Interviewer: The target is a bacterial DUF3757 domain-containing protein: MKLSSFFLLPAMLIATAASASPLKQSDPVQMSCPTPESISYANHIYTAPVTLPGWEGSWNSQPHRQQNVERFVSSLYFAKEGVKEGVLVNCTYELANGNEIDLAYSRKGEEDTLSNLIVTIEGNANWTPESLSTTERFYDCDSSADTCWFKAIKTVYQ

The starting design is a 66-residue minibinder: MTVKELAYKKNQELLDNFEGDEKFQEYAREKFEEFMKKNHFESIVELLPAQSEFQIQVLEEFQAQQ

Folding the sequences together gives this model.
């Protein structure tokens, strides 16, 4: 019985074992509030889609009667003093009647799950603190949806 | 701003958006006080998703009574 064993050549291990890329550690991904033009209305809710790979989902408002969405007003961020990550609280828009709506993010398939979007605003000087008097701080950005960017990190559940 | 202040601000936004619907406004105001009395939120993180759910549910419950 002879299998000429393929000579065992020097096992040249070109591939590192793991192989792989540990992509779970990728950098935070840039995201922003939806543009006013991307917001649509159905069944008392304003909604805008998020098609960013890995972050598919939507921005959703509380219940409202329909008015035209006129403009982006601001986005609100909350973090403890000295902490580089915080909660993206909402994106606020003005309606034609002068009222405001707040949109909050949900991942696709998690719309009924209580969660918060965790982000960083580092590197974006358009975010300014509301007050410096406490260990917990609100920051807002009121320039435009695009310039009020942040970097999405994760969602955390209650 | 405090947890309570934020909650009342978001509730007032809901009421303002239904200006002219006095029955819903009265219902929502009563349910909001019950919501706040029943829940002792310690942080913004706890409040946000709970109030978002409350606001959807209060409209759905009111509509179901129509």
């Amino acid at each position: 019985m002879k299998l000429s064993s393929f000579f065992l050549l020097p096992a040249m291990l070109i591939a590192t074992a793991a192989s792989a890329s540990p992509l779970k550690q990728s950098d935070p991904v840039q995201m922003s509030c939806p543009t006013p033009e991307s917001i649509s209305y159905a069944n008392h809710i304003y909604t805008a889609p998020v098609t960013l790979p890995g972050w598919e989902g939507s921005w959703n408002s509380q219940p409202h009667r329909q008015q035209n969405v006129e403009r982006f007003v601001s986005s609100l961020y909350f973090a403890k003093e000295g902490v580089k990550e915080g909660v993206l609280v909402n994106c606020t828009y003005e309606l034609a009647n002068g009222n405001e709506i707040d949109l909050a993010y949900s991942r696709k398939g998690e719309e009924d799950t209580l969660s918060n979007l965790i982000v960083t605003i580092e590197g974006n000087a358009n975010w300014t603190p509301e007050s410096l008097s406490t260990t917990e701080r609100f920051y807002d950005c009121d320039s435009s949806a695009d310039t009020c960017w942040f970097k999405a990190i994760k969602t955390v559940y209650q | 701003m405090t947890v309570k202040e934020l909650a009342y601000k978001k509730n007032q936004e809901l009421l303002d958006n239904f200006e002219g619907d006095e029955k819903f406004q009265e219902y929502a105001r009563e349910k909001f006080e019950e919501f706040m009395k029943k829940n002792h939120f310690e942080s913004i993180v706890e409040l946000l998703p709970a109030q978002s759910e409350f606001q959807i549910q209060v409209l759905e419950e009111f509509q179901a009574q129509q």

How does it sit?

Designer: The structures are models, so every effect on binding is a prediction. From the binder's first helix, L14, N17 and F18 lie against the target's P63–R65 loop, and K10 forms a salt bridge with target D102. From its third helix, I44 and L48 rest on the target's strands, P49 and E53 meet target L114, and L59 packs against target H44 and P63.

Interviewer: Tell me whether a design with L48K, E53N and E60R binds the target better or worse than the start.

Designer: Better, by prediction, so this becomes the parent. The pose shifts. R60 forms a salt bridge with target D112, which would have repelled a nearby glutamate. N53 stays against target L114, while K48 trades leucine's packing on target V89 for glancing contacts. Binder V45 and Q55 also gain packing. No single mutation can take the credit.

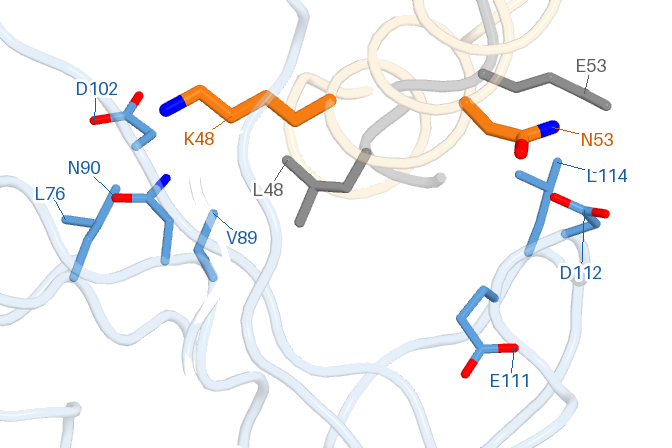
L48K and E53N near target V89, D102 and L114, with old side chains gray, new ones orange and target residues blue. Each close-up shows one of several predicted models, with close polar atoms joined by dashes; a bond that most other predictions lack is treated as absent in the text.

Interviewer: If the binder carried V45F, would binding get stronger?

Designer: No, it is predicted to weaken sharply. Valine packs against target F78 and V87, whereas phenylalanine meets L76 and F138 instead. Binder I44 loses target F138, and binder N17 loses its hydrogen bond to target H64. The ring is probably too bulky here.

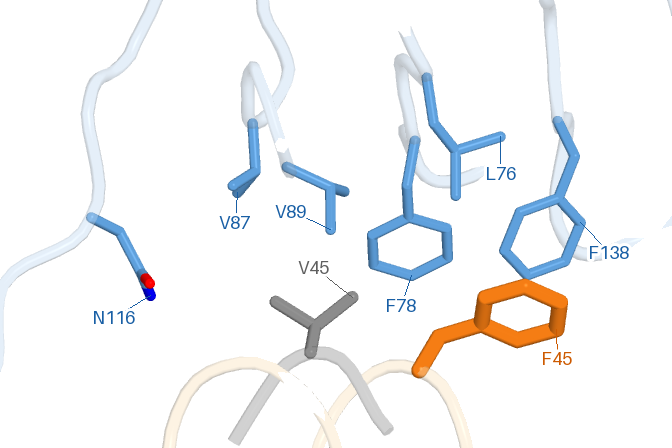
V45F among target L76, F78, V87 and F138.

Interviewer: Rate K10Q, V45F and S52L together: helps, hurts or neutral?

Designer: Hurts, badly, in the model. The binder shifts, putting F45 against target V87, N116 and I118. L52 packs on target Q62, and the uncharged Q10 leaves target D102. Since V45F does so poorly alone, the other mutations may not be to blame.

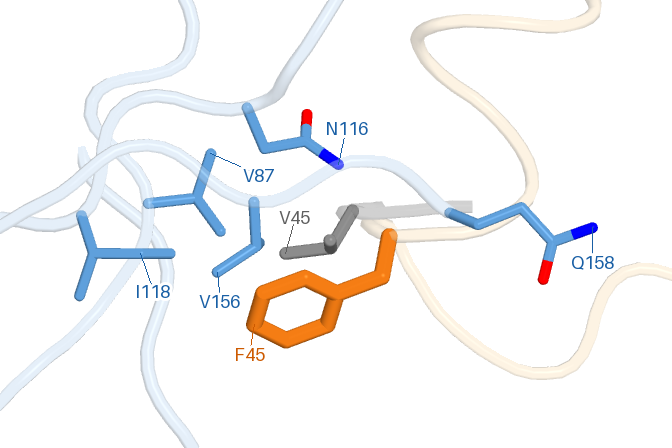
V45F near target V87, N116 and I118, with the old binder superimposed on the new pose.

Interviewer: Does F18L leave the binder holding the target better or worse than the parent does?

Designer: Far worse, the prediction says, with no reliable placement on the target. The parent's phenylalanine packs against target H44 and P63. Aromatic rings sit well against histidine and proline, and leucine presumably cannot supply that broad, flat face.

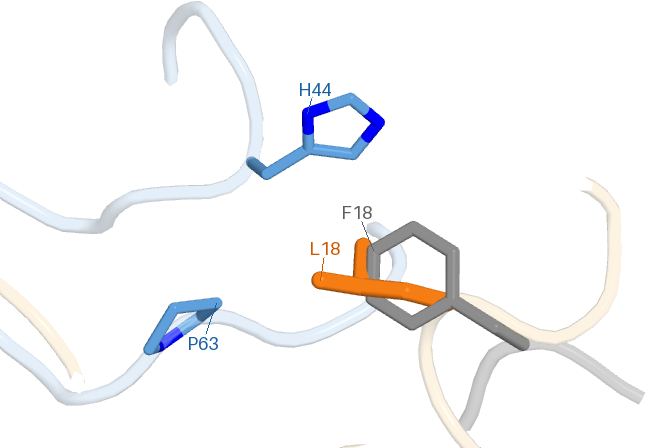
F18L beside target H44 and P63.

Interviewer: Would K10V, N17Q and Q63A together strengthen binding?

Designer: No, expect it to weaken greatly; the model finds no convincing pose. In the parent, N17 hydrogen-bonds to target H64, Q63 hydrogen-bonds to target N43, and K10 grazes target D102. Alanine and valine lack polar side chains, and glutamine moves the amide farther out, but their effects cannot be separated.

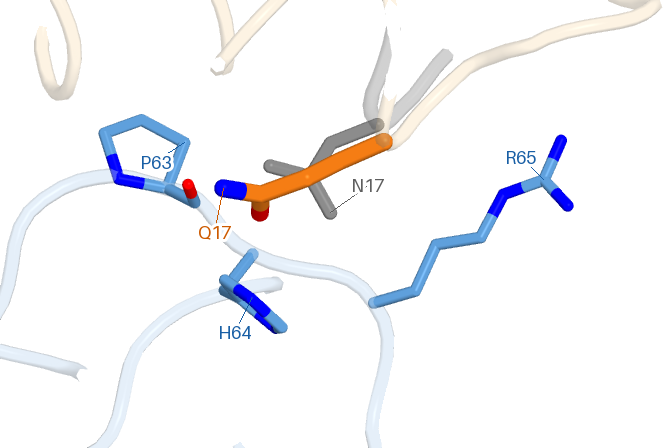
N17Q beside target P63, H64 and R65.

Interviewer: How do you rate Q55N?

Designer: It is predicted to hurt a great deal, and the pose becomes uncertain. Glutamine packs against target P63. Asparagine is one carbon shorter and less suited to a helix, either of which could matter.

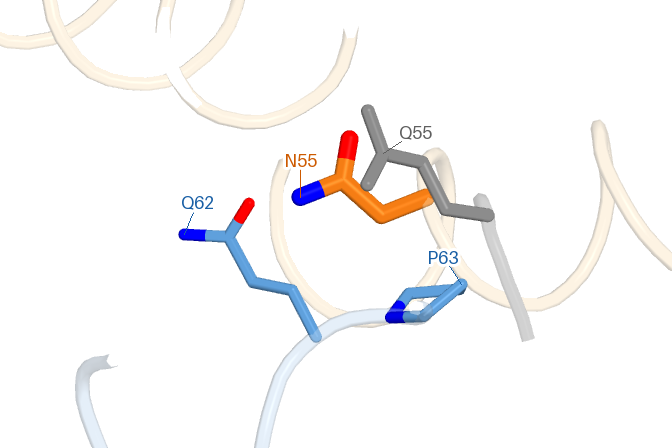
Q55N beside target Q62 and P63.

Interviewer: Is L14M better or worse than the parent?

Designer: Far worse in computed binding. Leucine packs on target P63, which methionine only brushes. The backbone of binder E19 gains a hydrogen bond to target R65, but leucine's branched shape seems to matter more.

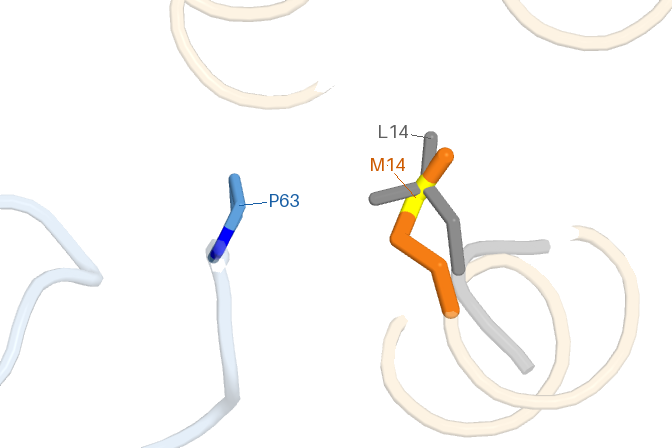
L14M beside target P63.

Interviewer: If the binder carried Q65M, would it bind more strongly?

Designer: Yes, the prediction is stronger binding, and this is the new parent. Neither residue, at the end of the binder's third helix, makes lasting contact with the target, so the contacts don't explain the gain.

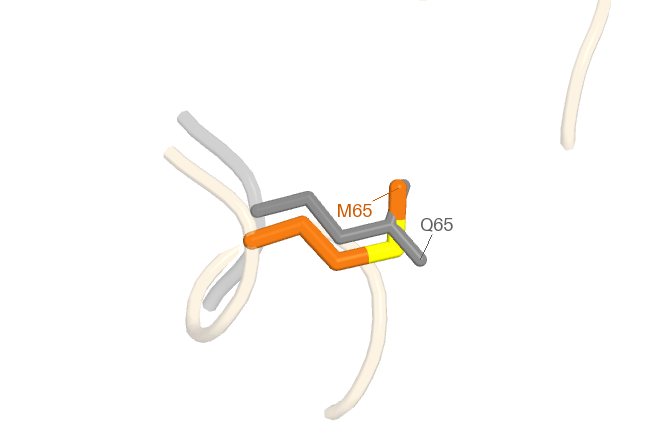
Q65M, with no target residue close enough to draw.

Interviewer: Rate I56R: helps, hurts or neutral?

Designer: Helps, by prediction, so it is carried forward. Arginine keeps isoleucine's packing against target I45 and P63 and adds a hydrogen bond to the backbone of target S61. Its long stem and polar tip seem to suit a spot offering both kinds of contact. Binder K48 also gains a hydrogen bond to target N90.

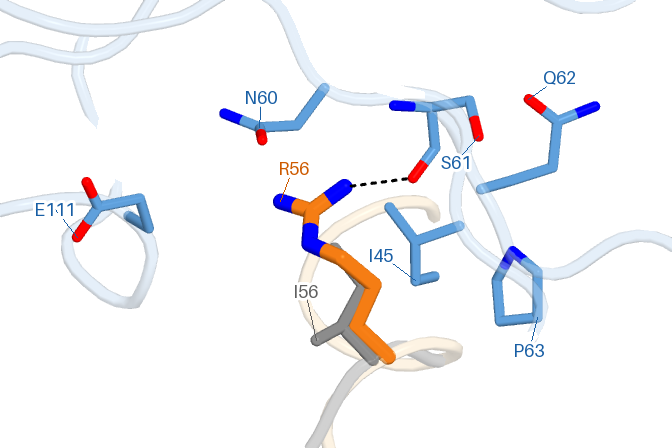
I56R among target I45, S61 and P63.

Interviewer: Tell me whether the N17V design binds better or worse than the parent.

Designer: Worse, in the model. Valine still packs against target H64 and R65 and keeps the backbone hydrogen bond to R65, but its side chain cannot hydrogen-bond to H64. Binder F18 also loses target P63. Asparagine's amide probably helps seat this end of the helix.

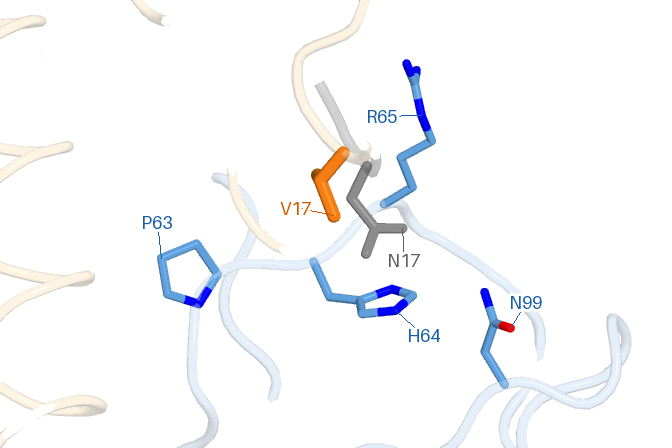
N17V beside target H64 and R65.

Interviewer: Would K48H, P49Q and R56S together give stronger binding?

Designer: No, it is expected to be much weaker, with no trustworthy pose. The parent's K48 hydrogen-bonds to target N90 and forms a salt bridge with D102, which a shorter, mostly neutral histidine would struggle to match. Serine lacks R56's reach toward target I45, S61 and P63, while P49 only skims the target around L114. Any of these changes could contribute.

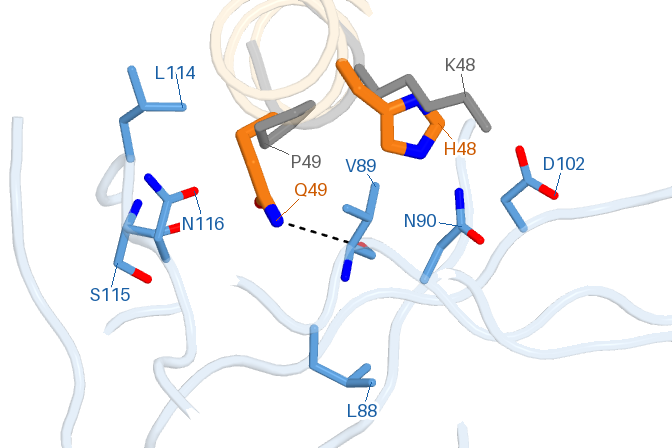
P49Q and K48H near target N90, D102, L114 and N116.

Interviewer: Does A50R help, hurt or do neither?

Designer: It hurts predicted binding severely. Both alanine and arginine pack against target L114, but binder K48 loses its bonds to target N90 and D102. Accommodating the larger side chain may disturb that part of the helix.

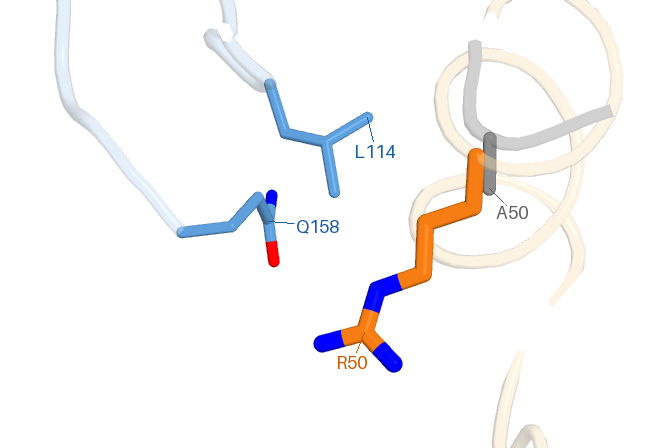
A50R near target L114 and Q158.

Interviewer: With E46Q, Q55N and L59W, does the design bind better or worse than the parent?

Designer: Far worse, the model says. Q46 loses glutamate's faint contact with target Q158, and N55 still packs on target P63. W59 keeps leucine's packing on target H44 and P63 and hydrogen-bonds to the N43 backbone, but binder K48 again loses its polar partners. Q55N is damaging alone, so tryptophan's share is unclear.

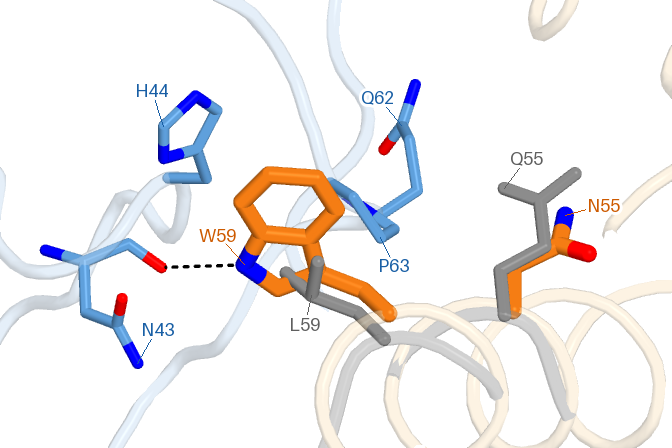
L59W and Q55N near target N43, H44 and P63.

Interviewer: Would L59N alone strengthen binding?

Designer: No, it is predicted to weaken. Asparagine retains the packing and adds hydrogen bonds to target H44 and the N43 backbone. However, binder Q63 loses its bond to target N43, and binder K48 loses target N90 and D102. The new bonds apparently don't repay those losses.

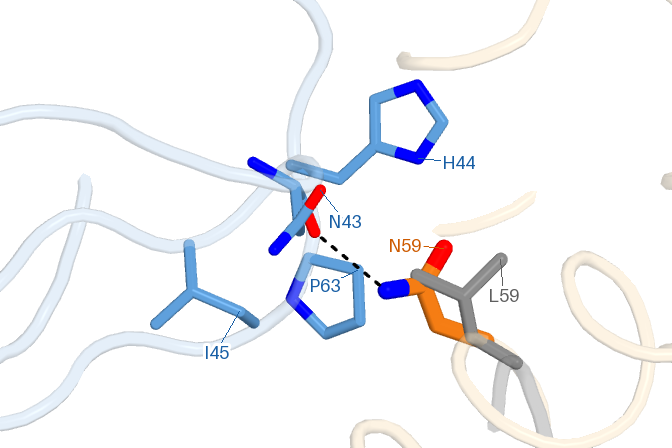
L59N beside target N43, H44 and P63.

Interviewer: How do you rate E46D?

Designer: Neutral in predicted binding, so the parent stays. Aspartate packs against target Q158, which glutamate hardly reaches. The charge is unchanged, and the closer contact seems to count for little.

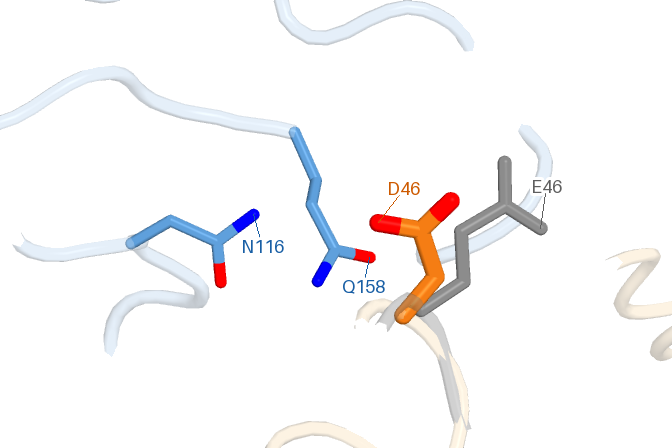
E46D near target N116 and Q158, with the old binder superimposed on the new pose.

Interviewer: Do E19W, P49H and Q55E leave the design better or worse at binding than the parent?

Designer: Far worse, as computed. H49 sits closer than proline, packing on target L114 and hydrogen-bonding to N116 and the S115 backbone, and E55 still packs on target P63. But W19 loses the backbone hydrogen bond to target R65. Binder K10, I44 and V45 also lose target D102, F138 and V87, respectively. The blame cannot be assigned to one mutation.

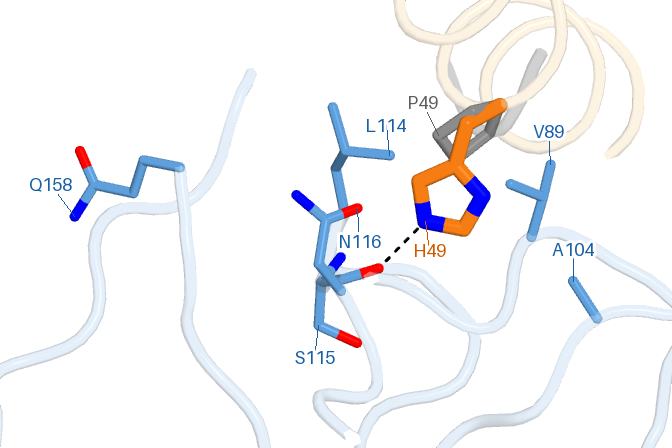
P49H near target L114, S115 and N116.

Interviewer: Which design is best overall?

Designer: The one carrying L48K, E53N, I56R, E60R and Q65M. It has a confidently modelled interface and is predicted to bind far better than the start: MTVKELAYKKNQELLDNFEGDEKFQEYAREKFEEFMKKNHFESIVELKPAQSNFQRQVLREFQAMQ

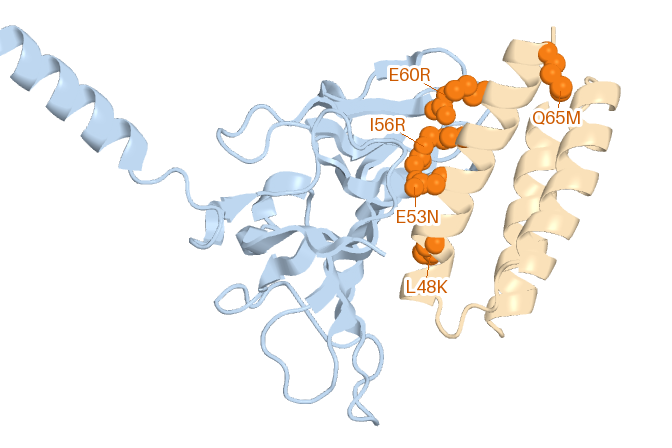
The final complex, with the target pale blue, the binder pale orange and side chains that differ from the start as orange spheres.

Interviewer: What does this target want from a binder?

Designer: The predictions favor close packing around target P63 and H44, from binder L14, F18, Q55, R56 and L59. That means a branched hydrophobic side chain at 14, an aromatic ring at 18, glutamine's length at 55 and leucine at 59. Arginine at 56 both packs and reaches the target backbone, while asparagine at 17 hydrogen-bonds to target H64.

On the target's strands, they favor compact hydrophobic residues, with binder I44 and V45 covering target F78, V87 and F138. Positive charges complement the target's acids: binder K10 and K48 pair with D102, and binder R60 with D112, though none of these is tested alone.

They argue against bulk at binder positions 45 and 50, against shortening 55, and against gaining new hydrogen bonds at the expense of existing contacts, notably those of binder K48. Even conservative swaps around target P63 can be costly in these models.